The target is HsaB, the reductase subunit of a flavin-dependent monooxygenase from Actinomycetes. The site is a patch of strands, bordered by loops and a helix, where charged residues surround a nonpolar centre.

Target sequence: MTAPTLPTAPYAPFAPDASTASHASGGADRAAPAGAADGSPGPEGGTARPGSPELLRSVFRRHAAGVAVITAESGGRPAGFTATSLNSVSAEPPLLSFTIGTGSSSWPAVRDSDYLGVHILGEHQRELAGLFARSGADRFGPGTGWAAGPHGVPLLDGVLAWLVCRVVARVPAGEHRVIIAEAVAGDPAGEGRPLLYHQGSFNALRD

Starting minibinder, 75 residues: MTMEEKLEKNDKEQRETLAALFEEYWGKAKDHLEEWERTGSQKALAEARKAFEEFAEKVMKAEKAFFAEMDRILA

Co-folded model of the target and the binder:
Amino acid sequence: MTAPTLPTAPYAPFAPDASTASHASGGADRAAPAGAADGSPGPEGGTARPGSPELLRSVFRRHAAGVAVITAESGGRPAGFTATSLNSVSAEPPLLSFTIGTGSSSWPAVRDSDYLGVHILGEHQRELAGLFARSGADRFGPGTGWAAGPHGVPLLDGVLAWLVCRVVARVPAGEHRVIIAEAVAGDPAGEGRPLLYHQGSFNALRD
Amino acid sequence: MTMEEKLEKNDKEQRETLAALFEEYWGKAKDHLEEWERTGSQKALAEARKAFEEFAEKVMKAEKAFFAEMDRILA
Repeated sequence: MTAPTLPTAPYAPFAPDASTASHASGGADRAAPAGAADGSPGPEGGTARPGSPELLRSVFRRHAAGVAVITAESGGRPAGFTATSLNSVSAEPPLLSFTIGTGSSSWPAVRDSDYLGVHILGEHQRELAGLFARSGADRFGPGTGWAAGPHGVPLLDGVLAWLVCRVVARVPAGEHRVIIAEAVAGDPAGEGRPLLYHQGSFNALRD
Repeated sequence: MTMEEKLEKNDKEQRETLAALFEEYWGKAKDHLEEWERTGSQKALAEARKAFEEFAEKVMKAEKAFFAEMDRILA
């Protein structure tokens, strides 16, 4: 038995260099607005700063995350995006969560699909993580290894682990949806070490 | 009511609906899950899973209504 994992705070976007957007995949680019702590003394008074998008993002740059890719299929077309908001929610029923922005190019597929793919990326898949994070990229073109899996869900080759999940809920949260999904199939047996995200950069475990 | 106000109201009602559905589910499932964790009872697990499936079906219906209302507001 493990304690339930609380949903993570809003997904922190990838920090850009000068040539790329600061947003990760569509689900990665929004923090929920923090409620105002109106009436609090100013910062020089020694109290906590009031909530803001800037404060939330600054705090979450200190949070290390694994890197996942979420996939969906709608109308015969695959979609997918890189997420660092993936979290285990419950063992029984076997639930996970992630967030996605409603402005994401992948949102229509996640909205309309009953089933999703969830992929834990290995450290050698940094380029794949970048591809699924870049706006306008050809994510399912000839260079991407993938095939339709159970329930028609696109499954990416070579990942550390994957799940096929049934969507349980799409909870409104500002410009985002918190997706709760039940794992119904998967394979944990991929090889390699995890790809990480920290301080706006992809990283790897040290030896 | 403005379009934005209608969308915000629809979002709020959906959150309230989902919260109520979860409370109904948890009311049915909690004791069964606690029994299963304590004893391993497969009967208790089956009852908890049944309650979860009923919850998932009710959420699906609520989502159809939520998205249909959103589409009407945006039309």

The binder's helix 2 lies across the site and supplies most of the contacts, with support from helix 1. All structures and binding effects here are computational estimates, which only experiments could confirm. Each candidate is built from the best design so far, called the template, and compared with it.

## Candidate 1

E63W, F67D and D71Q together are predicted to be strongly deleterious. In the template, these helix 2 residues engage a basic patch: E63 pairs with target R170, F67 rests against target W107, R111 and R170, and D71 pairs with R111. The variant cannot be placed reliably, plausibly because salt bridges and aromatic packing disappear at once.

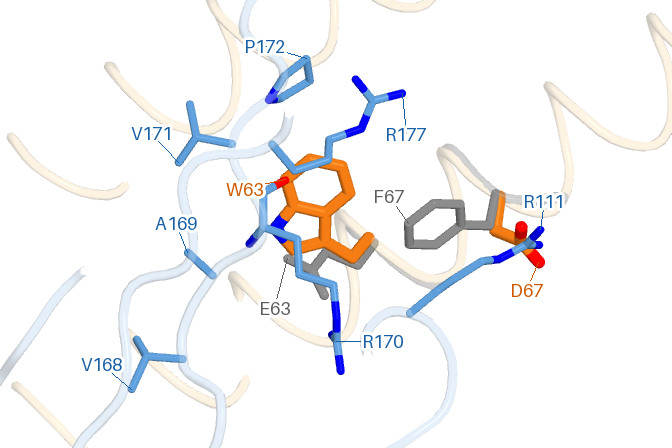
E63W and F67D overlaid on the template's pose near target R111 and R170, with old side chains gray, new ones orange and target residues blue. In every panel, a dashed line is a polar contact in that particular model; the text follows the consensus of the predictions, so the two can differ.

## Candidate 2

With E53D, V59L and M70W, all on helix 2, computed binding drops sharply. Beforehand, E53 forms a salt bridge with target R166, V59 sits against target A169, and M70 grazes target R177. No dependable pose emerges afterwards. A shorter acid or added bulk could be responsible, but the effects cannot be separated.

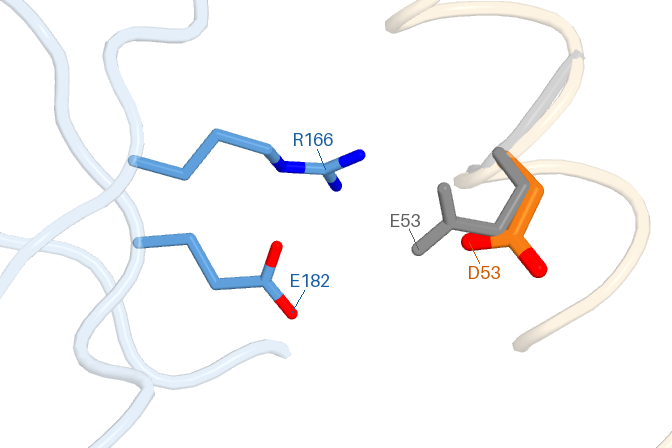
E53D superimposed on the template's pose, beside target R166 and E182.

## Candidate 3

E53W alone makes the modelled interaction much weaker. It removes a negative charge near target E182, but also the salt bridge to target R166, and the binder's placement becomes uncertain. The bridge may be worth more than the repulsion costs, or tryptophan may be too large here.

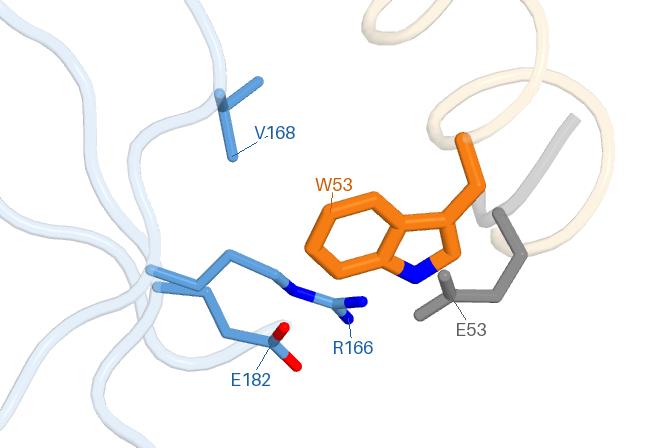
E53W with target R166, V168 and E182.

## Candidate 4

E63R is predicted to be very harmful. The binder's E63 lies against target R170, pairs with its charge and hydrogen-bonds to its backbone. Arginine would put positive charge against positive charge and cannot accept that hydrogen bond, which probably explains why no convincing pose remains.

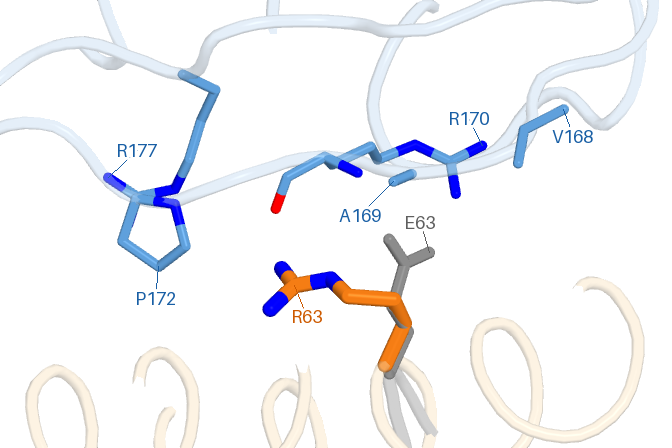
E63R laid onto the template's pose near target A169, R170 and R177.

## Candidate 5

M60K is predicted to be beneficial. Methionine at this helix 2 position has no lasting contact with the target, whereas lysine forms a salt bridge with D114 in a target loop. Its long, positively charged side chain appears to extend the interface to an unused partner. M60K joins the template.

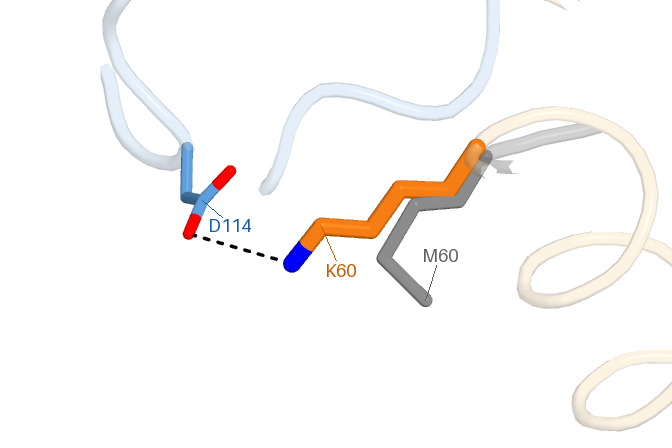
M60K beside target D114.

## Candidate 6

R49N underperforms by a wide margin in silico. On helix 2, R49 forms a salt bridge with target loop residue E92. Asparagine is short and uncharged, and the variant has no reliable placement, suggesting that the bridge helps secure this end of the helix.

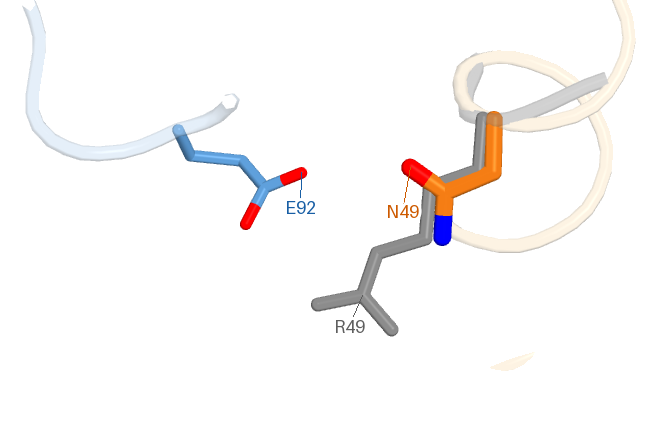
R49N overlaid on the template's pose next to target E92.

## Candidate 7

Computed binding goes down with D11E, V59A and F67Y. On helix 1, E11 keeps the contact with target P172 and adds G174. On helix 2, A59 loses target A169 and only brushes V168. Y67 keeps target R111 and hydrogen-bonds to R177 but leaves W107 and R170, while the bridge from binder D71 to R111 also goes. The losses seem to outweigh the gains, though no edit is isolated.

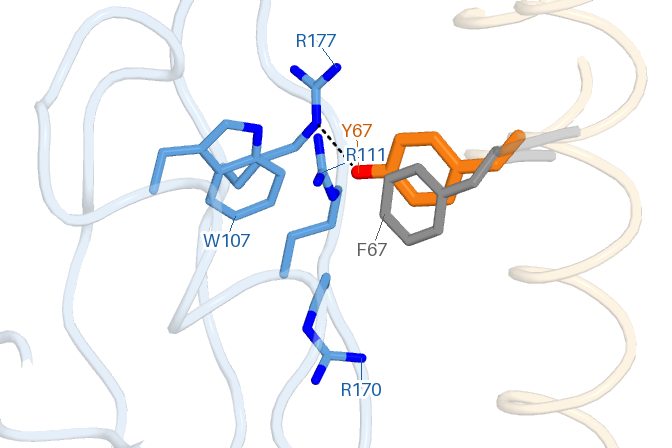
F67Y among target W107, R111, R170 and R177.

## Candidate 8

F67D on its own is predicted to be severely deleterious. The phenyl ring fits against target W107, R111 and R170, and without it the binder has no well-defined pose. Although an acid might seem suited to neighbouring arginines, this spot apparently prefers a broad ring for them to lie against.

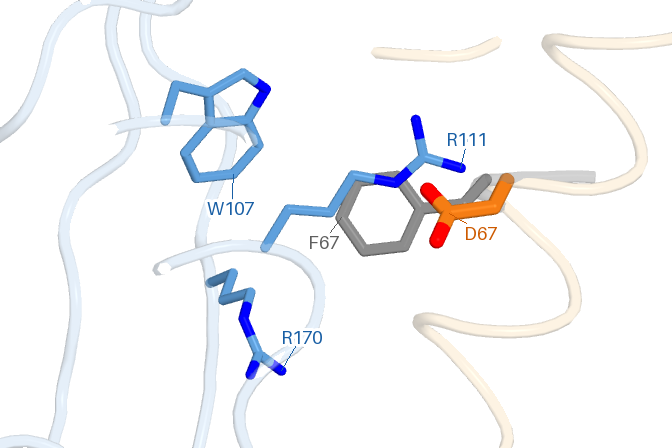
F67D superimposed on the template's pose, with target W107, R111 and R170.

## Candidate 9

R15W, F67D and D71Y weaken the modelled interaction. On helix 1, W15 settles against target V171, which R15 only skims. However, D67 holds none of the ring's contacts, Y71 trades the bridge to target R111 for a glancing touch, and binder F66 leaves target P172. The penalty is smaller than for F67D alone, perhaps because the new packing partly compensates.

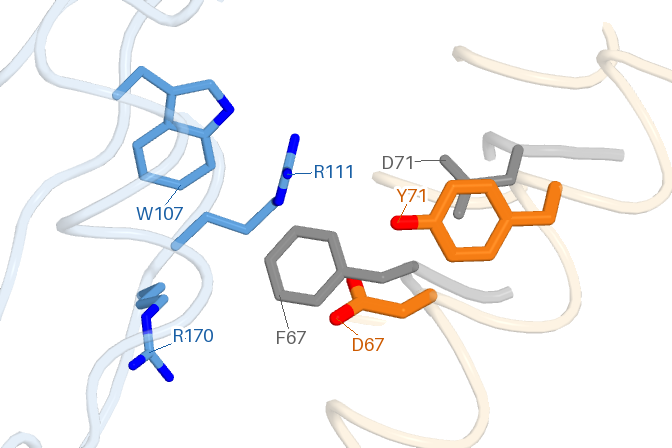
F67D and D71Y near target W107, R111 and R170.

## Candidate 10

With M70E, computed binding goes up substantially. Methionine, late in helix 2, hardly meets target R177, while glutamate forms a salt bridge with it. Binder F52 also gains contact with target E182. The likely advantage is a complementary charge on a side chain of similar reach. M70E is carried forward alongside M60K.

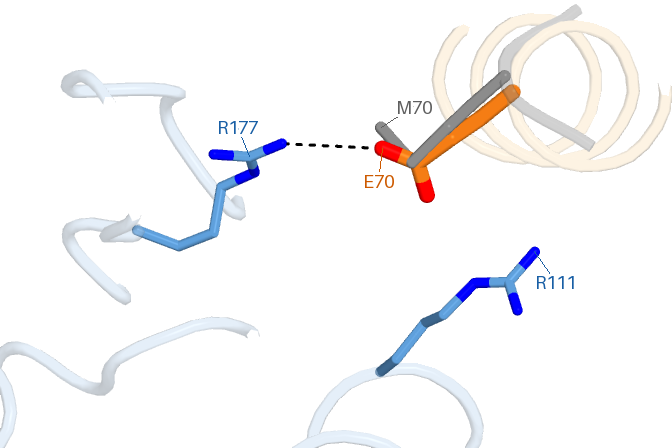
M70E with target R111 and R177.

## Candidate 11

E4K is predicted to be neutral. Near the start of helix 1, E4 only grazes target A28, and lysine finds no steady partner, so charge seems to matter little here. Binder E70 picks up a bridge to target R111 without evident benefit. The template is unchanged.

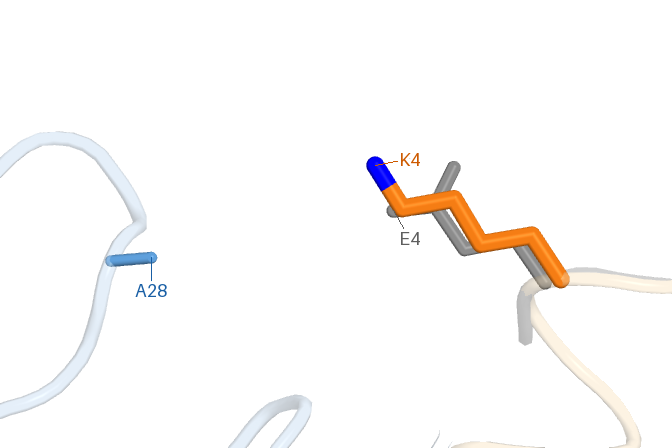
E4K and target A28.

## Candidate 12

E57L leaves computed binding about level. Neither side chain at this helix 2 position engages the target consistently, which fits the outcome. The bridge between binder E70 and target R111 appears again, and the template stays as it is.

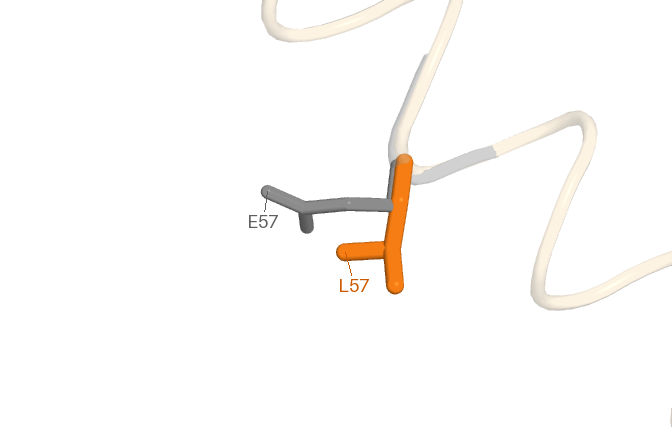
E57L, with no target residue close enough to draw.

## Candidate 13

D11M is predicted to be harmless but brings no gain. In the current template, D11 on helix 1 touches target P172 and forms a salt bridge with R177. Methionine gives up the bridge and lies against target P172 and G174, while binder E70 again reaches target R111. These changes may offset one another, and the edit is not kept.

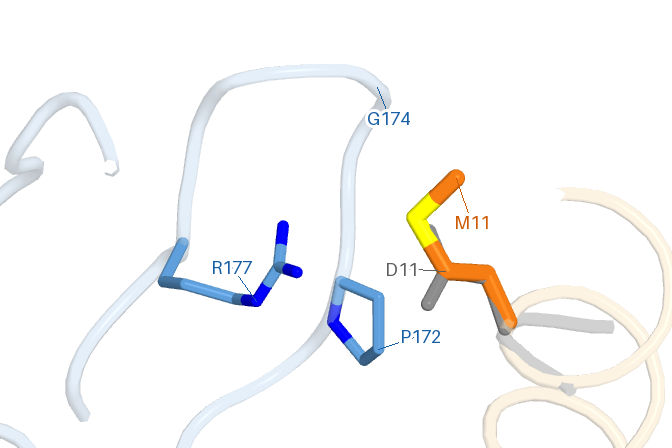
D11M beside target P172, G174 and R177.

## Candidate 14

The combination of F52H, E53G and V59I on helix 2 underperforms in silico. F52 spans target P93, L95, V168 and E182, whereas histidine retains only P93. Glycine loses the bridge to target R166. I59 adds target V168 to its A169 contact, but binder F55 loses V168 and binder E63 loses A169. Poorer coverage of the nonpolar centre, the missing bridge and glycine's flexibility could all contribute.

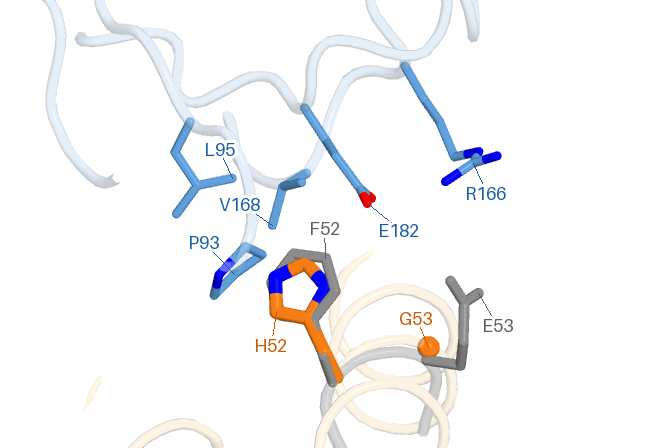
F52H and E53G with target P93, L95, R166, V168 and E182.

## Candidate 15

The modelled interaction gets stronger with R38K, E57L and F66Y. Positions 38 on helix 1 and 57 on helix 2 make no steady target contact before or after. In this template F66 has none either, but Y66 rests on target P172 and hydrogen-bonds to R177. That makes tyrosine's hydroxyl a plausible explanation, although F66Y is not tested alone. All three edits enter the template.

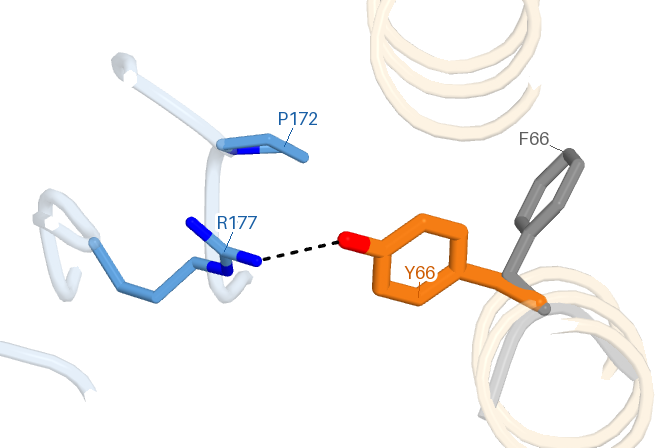
F66Y next to target P172 and R177.

## Candidate 16

H32N, K38R and R49N are predicted to be harmful as a set. The two helix 1 positions have no lasting target contact in either form. N49 keeps only a faint touch on target E92 in place of the salt bridge. Losing that bridge is the likely cause, consistent with candidate 6, although the penalty here is smaller.

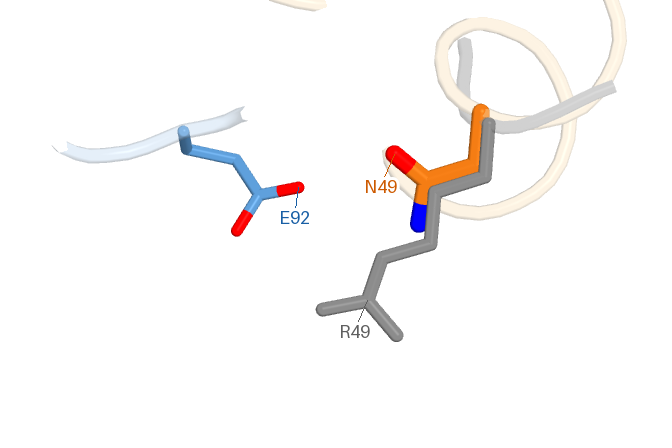
R49N beside target E92.

## Candidate 17

Q14V lowers computed binding. Glutamine and valine at this helix 1 position both sit against target P172, and binder E70 even gains a bridge to target R111. The contacts do not explain the decline, and the template keeps Q14.

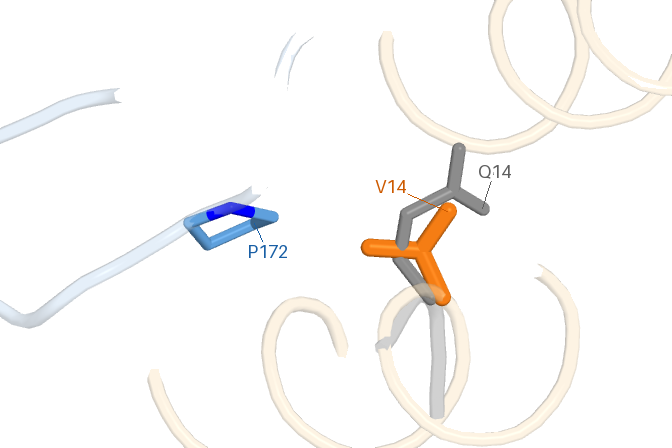
Q14V near target P172, with the template laid onto the variant's pose.

## Candidate 18

V59L, E63R and E70I make the modelled interaction far weaker. Along helix 2, they enlarge the side chain facing target A169, reverse the charge facing R170 and remove the acid paired with R177. No trustworthy pose results. E63R is already very damaging alone in candidate 4, so the share of the other two edits is unclear.

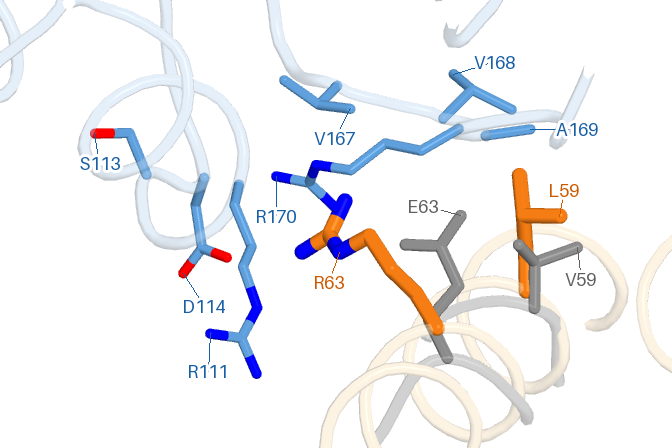
E63R and V59L overlaid on the template's pose near target D114, V168, A169 and R170.

## The final design

Candidate 15 is the best overall and greatly outperforms the starting design in silico, with a confidently predicted interface. It carries R38K, E57L, M60K, F66Y and M70E.

Final sequence: MTMEEKLEKNDKEQRETLAALFEEYWGKAKDHLEEWEKTGSQKALAEARKAFEEFALKVKKAEKAYFAEEDRILA

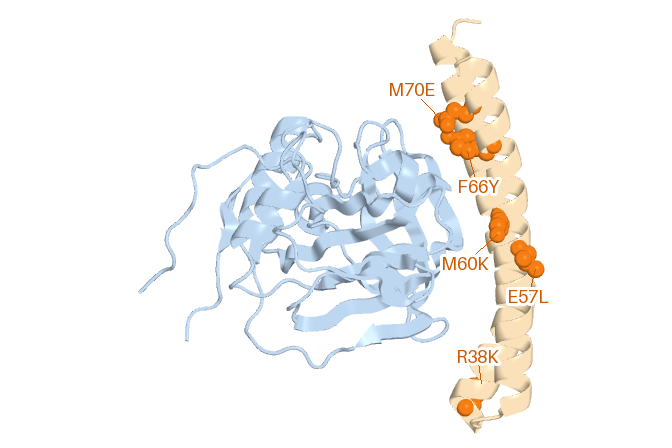
The final complex, with the target pale blue, the binder pale orange and side chains that differ from the start shown as orange spheres.

## What the target wants

The predictions favor a helix that covers the nonpolar centre and matches the charges around it. Binder F52 covers target P93, L95 and V168, supported by binder F55 on V168 and binder V59 on target A169. Phenylalanine at 67 fits against target W107, R111 and R170. Tyrosine at 66 offers both packing and a hydrogen bond, though its support comes from a combined edit. From helix 1, Q14 and L18 meet target P172 and V171, with glutamine preferred to valine at 14.

The favored charge pattern places acids at binder positions 53, 63, 70 and 71, facing target R166, R170, R177 and R111 respectively. Long basic side chains at 49 and 60 face target E92 and D114. Both single edits that raise computed binding replace a largely idle methionine with such a complementary charge, while positions 4, 11 and 57 tolerate the substitutions tried singly.

The predictions argue against reversing the charge at 63, replacing the ring at 67 with an acid, or giving up the salt bridges at 49 and 53. Changes at 52 and 59 appear only in combinations that underperform in silico, so phenylalanine and valine remain the cautious choices there.